# Fitting a helical minibinder to the sheet of a DUF3224 protein

The surface this binder covers is a broad face of β-strands on a bacterial DUF3224 domain-containing protein, where aromatic and methionine side chains lie among small, polar and charged ones. The binder is a helical miniprotein of 73 residues.

Target sequence: MTTRAESTFTSENSETTPREWTGGSMARTRWLKEFTGDLEGASVVEAIMLQVEPAPGGEAGAIYVGVERFECSLHGRKGSFLLTHNATSLGEETGGEWAIVPGSGRDELTGISGHGEILPDHHFVLEYTLP

Starting binder: SNRKIIKRLMLKFVAGTLSEEDKEEFVEALGNNEALQEAVLKRLAEIDPEEAFVRLAVITDEELDEVLKRIGQ

This is the structural model for those sequences.
Amino acid sequence: MTTRAESTFTSENSETTPREWTGGSMARTRWLKEFTGDLEGASVVEAIMLQVEPAPGGEAGAIYVGVERFECSLHGRKGSFLLTHNATSLGEETGGEWAIVPGSGRDELTGISGHGEILPDHHFVLEYTLP
Amino acid sequence: SNRKIIKRLMLKFVAGTLSEEDKEEFVEALGNNEALQEAVLKRLAEIDPEEAFVRLAVITDEELDEVLKRIGQ
């Protein structure tokens, strides 16, 4: 049975390191977040925002890959866990997923699994299971 | 096309990699409308960068045109 947690957050970019090459560019980014709601606490996101130029006349691709480490109280349970971020637009394929890293939960969040979603206006939804 | 250029440069802004040279290309793609460029960048700065990147990655040309038209009003 999954449990739904709803929160709002603020975020602050603490680092951005750009790099460009023939055929693409990326930025390594770091975001510091503070959460209020069913999840209360903080997280740090380490991410890569990647753009790939296809062959001449084609479309560019976009890839977002990141890891977020939470230190929080989730419905009153204190602990930490990792969330992967993936968003891809390459040719005809598009999609995104925010997934809890299996085995990453600590303390009262040991065994947590599930996924997340960032919604408009700095809303964050986590759907999770605890053993 | 100009829409593909605009999308690429908006994604660079969100990722923090939009250079001064890129800003010149951006305003040209927007028809040399500096006010529109400023409004677009201000709007993007108001959105969570993860959200903005994901949404822009999958935005259609038609949707982008509608967004730009609304911002330019």

All structures and binding changes here are computed, not measured. Each trial mutates the running best and is compared with it.

## Trial 1: V58F

Binder Val58, on helix 4, rests against target Thr94. With V58F, the predicted interaction is greatly reinforced. The new ring keeps that contact and spreads over target Thr88, Ser89 and Gly95. These small residues probably leave a flat patch that phenylalanine covers better than valine. V58F is carried forward.

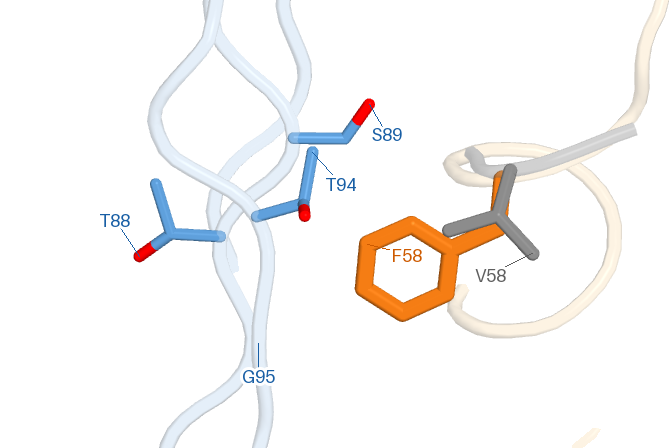
V58F, with the old side chain in gray, the new one in orange, and target Thr88, Ser89, Thr94 and Gly95 in blue. Throughout, dashed lines are the polar contacts of just the one model drawn; some don't hold up in repeat predictions, and the text doesn't count them.

## Trial 2: R8H/F53H

Binder Arg8, on helix 1, makes a backbone hydrogen bond to target Gln51, while binder Phe53, on helix 4, lies against target Met49, Ala62 and Tyr64. With histidine at both positions, modelled binding drops sharply. The binder can no longer be placed reliably. Putting a smaller, more polar ring in a hydrophobic site is a plausible cause, though R8H may contribute.

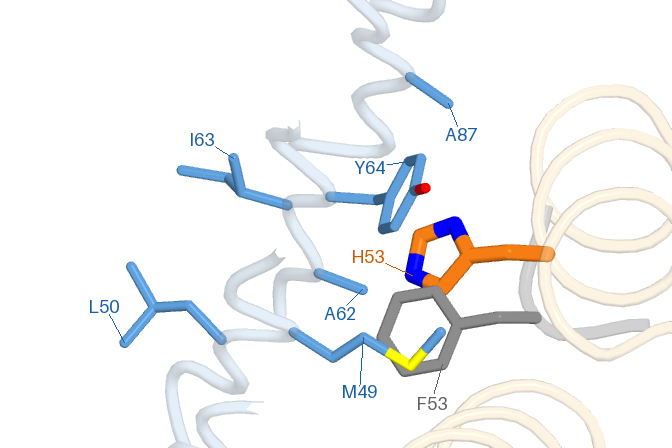
F53H among target Met49, Leu50, Ala62 and Tyr64.

## Trial 3: D48L/V54M

Binder Asp48, in a loop, touches target Phe9 and His122, and binder Val54, on helix 4, meets target Ala87 and Trp98. Were the binder to take on D48L/V54M, the expected result would be a large loss of binding. No dependable bound arrangement emerges, so there are no new contacts to read. Methionine may be too long, or the aspartate may help stabilize the start of helix 4.

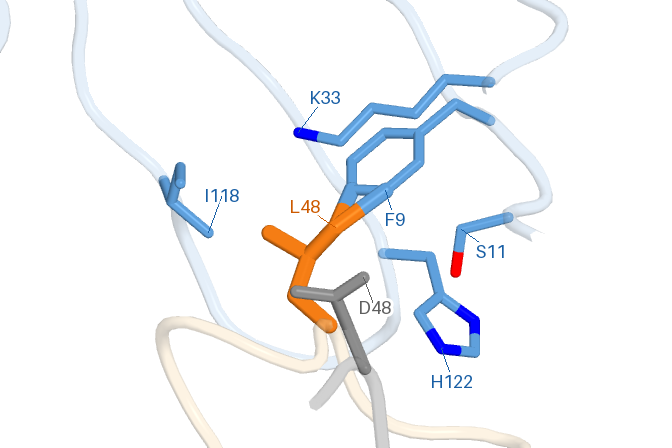
D48L near target Phe9, Lys33 and His122.

## Trial 4: A15L/G72R

Binder Ala15, on helix 1, touches target Met49, whereas binder Gly72, on helix 5, has no lasting partner. With A15L/G72R, predicted affinity is much diminished versus the running best. Leu15 reaches further, adding target Ser25, Met26 and Ala27, and Arg72 stays unengaged. The contacts do not explain the loss, and either mutation could be responsible.

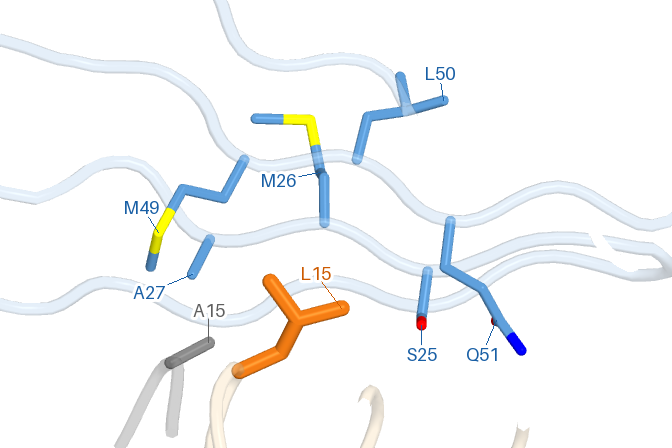
A15L beside target Ser25, Met26, Ala27 and Met49.

## Trial 5: L11Y

Binder Leu11, on helix 1, leans on target Gln51. In the model, L11Y seems to diminish affinity greatly. The tyrosine adds target Ala60, Gly61 and Ala62 and hydrogen-bonds to target Ser89. Elsewhere, new salt bridges form, but binder Arg8 loses its backbone bond to target Gln51 and binder Val54 leaves target Ala87. In this version of the binder, accommodating the ring may shift the rest of the interface.

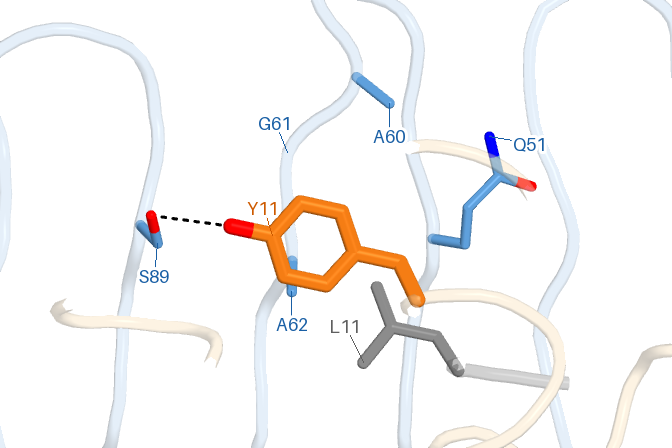
L11Y with target Gln51, Ala60, Gly61, Ala62 and Ser89.

## Trial 6: A15I/A57I

Binder Ala15 touches target Met49, and binder Ala57, on helix 4, makes a backbone hydrogen bond to target Ser89. The calculations indicate that A15I/A57I favors complex formation. Ile15 now covers target Met26, Ala27, Met49, Leu50 and Gln51, while Ile57 settles on target Ala62, Ile63, Tyr64, Ala87 and Thr88. The branched side chains probably fill space that the alanines leave empty, although their contributions cannot be separated. Both join V58F in the running best.

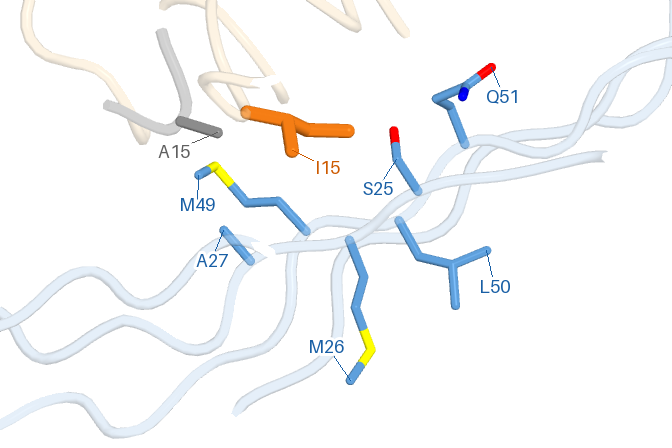
A15I facing target Met26, Ala27, Met49, Leu50 and Gln51.

## Trial 7: T17N

Binder Thr17, in the loop after helix 1, touches target Glu20 and Ser25 and hydrogen-bonds to the serine. Due to T17N, the modelled interaction is undermined. Asparagine keeps both neighbors but loses the hydrogen bond, and some packing elsewhere slips. The threonine hydroxyl likely has a geometry that the longer amide cannot reproduce.

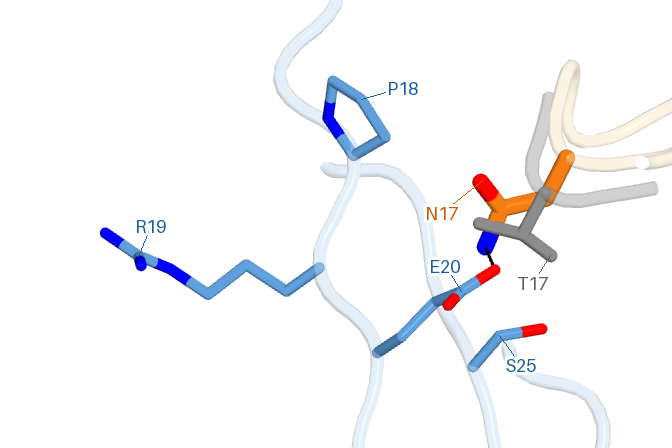
T17N alongside target Pro18, Arg19, Glu20 and Ser25.

## Trial 8: L11Q/E50Y

Binder Leu11 rests on target Gln51. Binder Glu50, on helix 4, lies against target Trp31 and Tyr64, forms a salt bridge with target Lys33, and hydrogen-bonds to target Tyr64 and His85. When L11Q/E50Y is tried, binding falls steeply, according to the model. Gln11 only grazes the target. Tyr50 hydrogen-bonds to target Lys33 but gives up the charge pairing and the original hydrogen bonds. Breaking that network probably costs binding, as may the thinner packing at binder position 11.

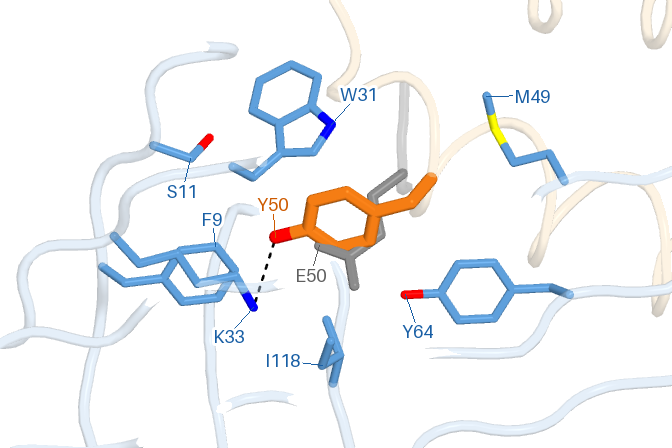
E50Y with target Trp31, Lys33, Tyr64 and Ile118.

## Trial 9: K4R/I15M

On helix 1, binder Lys4 just brushes target Glu92, and binder Ile15 covers the patch around target Met26 and Met49. K4R/I15M leaves predicted affinity lower than that of the running best. Arg4 remains peripheral, near target Glu59 and Ala60, while Met15 gains target Ser25 and loses Leu50. A flexible chain may fit less snugly than isoleucine, but the effect of K4R is not separated out.

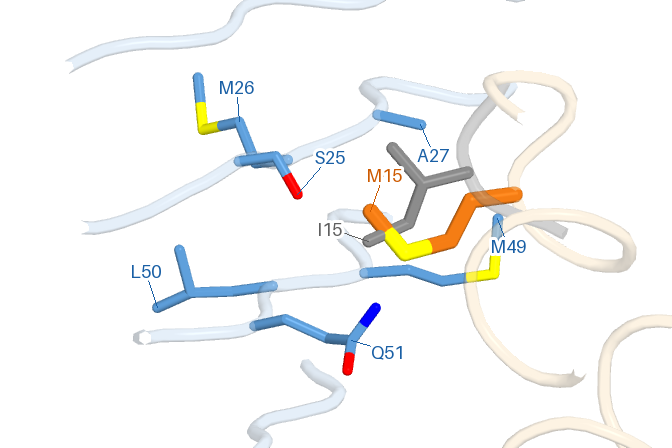
I15M next to target Ser25, Met26, Met49 and Leu50.

## Trial 10: R70E

Binder Arg70, on helix 5, makes no sustained contact with the target. R70E seems to leave computed affinity essentially intact. The glutamate finds no partner either, so the charge reversal is probably too remote to matter. The running best keeps its arginine.

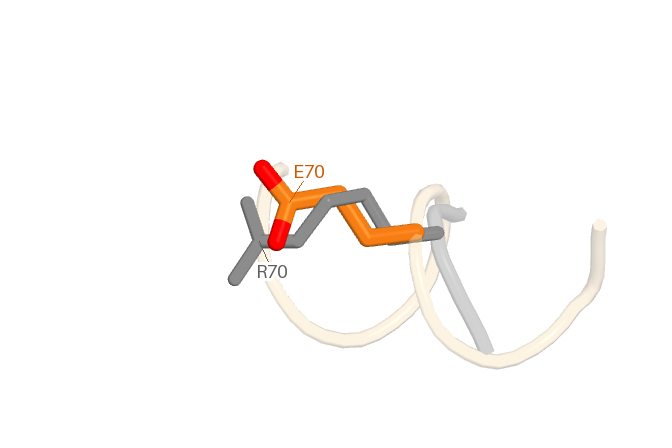
R70E, with no target residue near enough to be drawn.

## Trial 11: G16V/F53I

Binder Gly16, in a loop, lightly touches target Pro18, and binder Phe53 sits on target Met49, Leu50 and Tyr64. The calculations indicate that G16V/F53I strongly disfavors complex formation. The binder's placement becomes uncertain. Isoleucine may be a poor substitute for the flat ring, or valine may restrict a turn that needs glycine's flexibility.

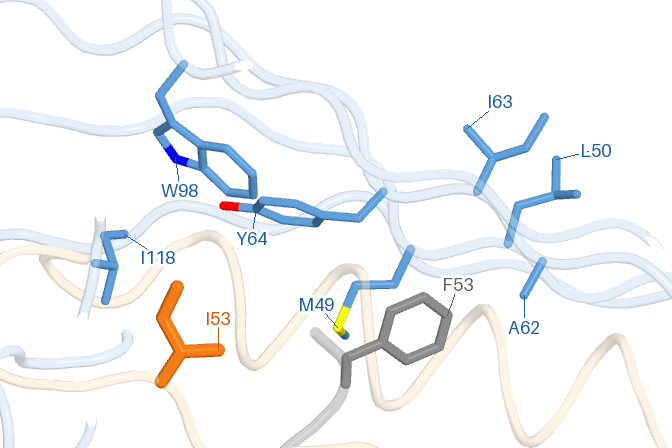
F53I, laid onto the earlier design's pose, with target Met49, Leu50, Ala62 and Tyr64.

## Trial 12: V14A

Binder Val14, on helix 1, presses against target Met49. Due to V14A, the predicted interaction is weakened. Alanine hardly reaches the methionine, and new packing by binder Leu11 and Phe53 apparently does not compensate. Hydrophobic cover over target Met49 seems worth keeping.

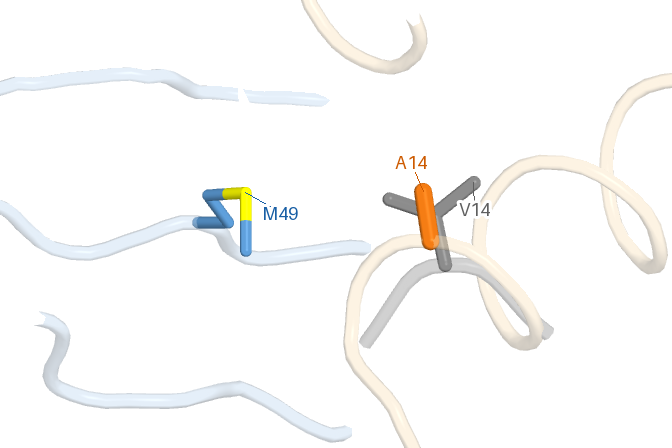
V14A opposite target Met49.

## Trial 13: L11A/E50Y

Binder Leu11 touches target Gln51, and binder Glu50 holds its polar network with target Lys33, Tyr64 and His85. With L11A/E50Y, modelled binding drops a long way. Ala11 scarcely meets target Gln51, and Tyr50 again trades the network for a hydrogen bond to target Lys33. Both E50Y variants fare badly, which suggests a need for the carboxylate, but both also remove Leu11, so neither isolates the cause.

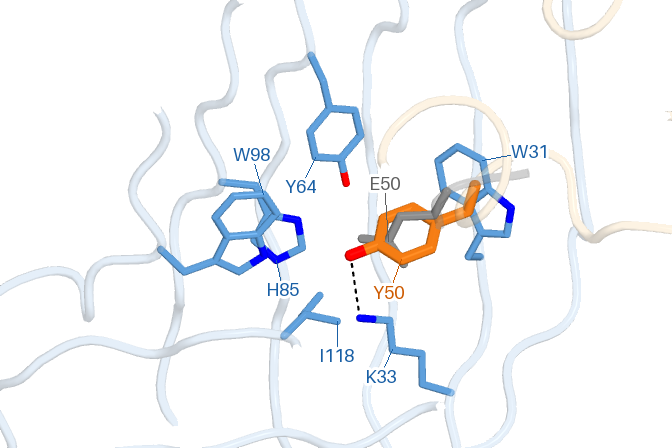
E50Y amid target Trp31, Lys33, Tyr64, His85 and Ile118.

## Trial 14: R8N/D61I

Binder Arg8 now forms a salt bridge with target Glu53, while binder Asp61, on helix 5, lies near the like charge of target Glu92. Were the binder to adopt R8N/D61I, predicted binding would be about the same. Asn8 loses the bridge and only skims the surface, and Ile61 removes the repulsion without gaining a stable contact. The effects may cancel, or both may be small. Neither mutation is kept.

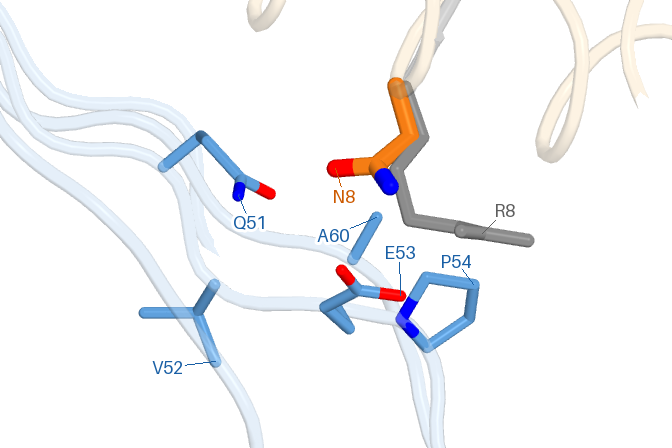
R8N near target Gln51, Glu53, Pro54 and Ala60.

## Trial 15: F53W

Binder Phe53 nestles against target Met49, Leu50 and Tyr64. With F53W, computed affinity stands far below that of the running best. Tryptophan keeps those neighbors and adds a hydrogen bond to the backbone of target Ile63. However, binder Arg8, Val14 and Ile15 lose packing against target Glu53, Met49 and Leu50, respectively. The larger ring may be nudging helix 1 out of position.

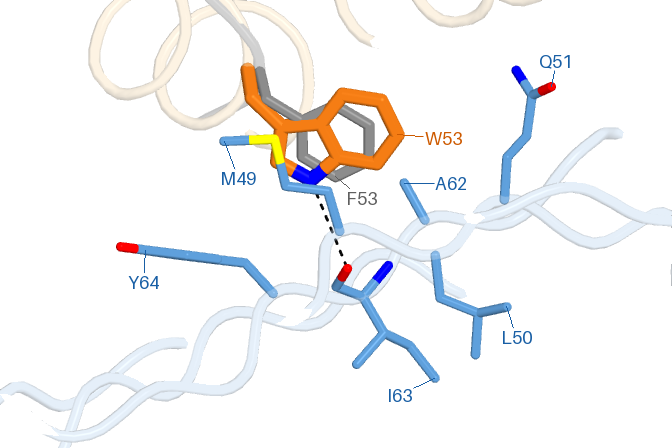
F53W surrounded by target Met49, Leu50, Ile63 and Tyr64.

## Trial 16: L11Y/E51I

Binder Leu11 lies on target Gln51, and binder Glu51, on helix 4, sits near the like charge of target Asp121. L11Y/E51I seems to enhance predicted affinity. Tyr11 touches target Gln51 and Ala62, Ile51 meets target His122, and binder Asp48 gains a hydrogen bond to that histidine. Exchanging repulsion for packing is a plausible benefit.

L11Y alone fares badly in trial 5, but there the binder lacks Ile15 and Ile57, and the ring makes different contacts. The tyrosine may now help, or E51I may outweigh its cost. Both mutations are carried forward.

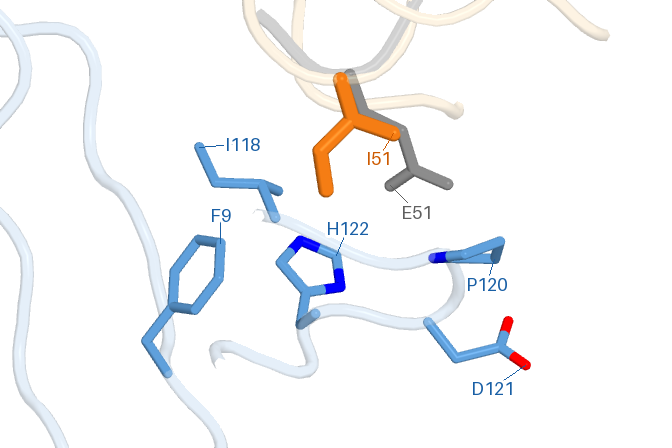
E51I beside target Phe9, Ile118, Asp121 and His122.

## The final design: L11Y/A15I/E51I/A57I/V58F

The design from trial 16 is the best overall. It is predicted to bind far better than the starting binder, and its interface is modelled with confidence.

Final binder: SNRKIIKRLMYKFVIGTLSEEDKEEFVEALGNNEALQEAVLKRLAEIDPEIAFVRLIFITDEELDEVLKRIGQ

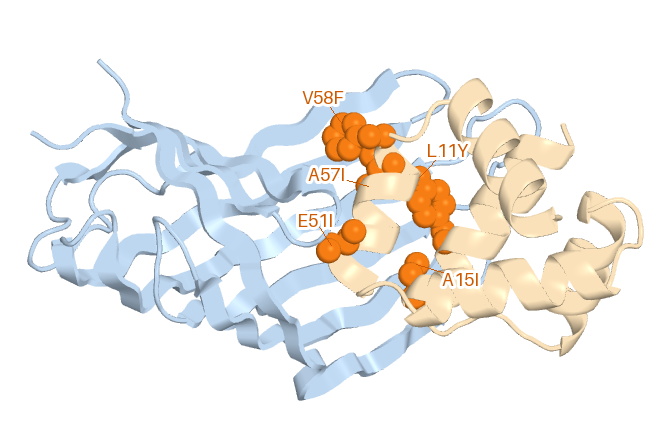
The whole final complex, with the target in pale blue, the binder in pale orange, and side chains that differ from the start as orange spheres.

## What this target wants from a binder

The predictions favor close hydrophobic packing from binder helices 1 and 4. The clearest gain is phenylalanine at binder position 58, over target Thr94 and Gly95. Isoleucines at binder positions 15 and 57 are favored as a pair, as are Tyr11 and Ile51 once that pair is present. Around target Met49, the model prefers to keep binder Val14 and Phe53.

The favored designs also retain specific polar contacts: the carboxylate of binder Glu50 with target Lys33, Tyr64 and His85, and the hydroxyl of binder Thr17 with target Ser25. Charges at binder positions 8, 61 and 70 appear less important.

The predictions argue against enlarging binder Phe53 to tryptophan, trimming Val14 or replacing Thr17 with asparagine. Paired mutations cast less certain doubt on changing binder Gly16, Asp48, Glu50 or Val54, and on leucine or methionine at position 15. Extra contacts alone are a poor guide, since several larger side chains touch more of this sheet in designs predicted to bind less well.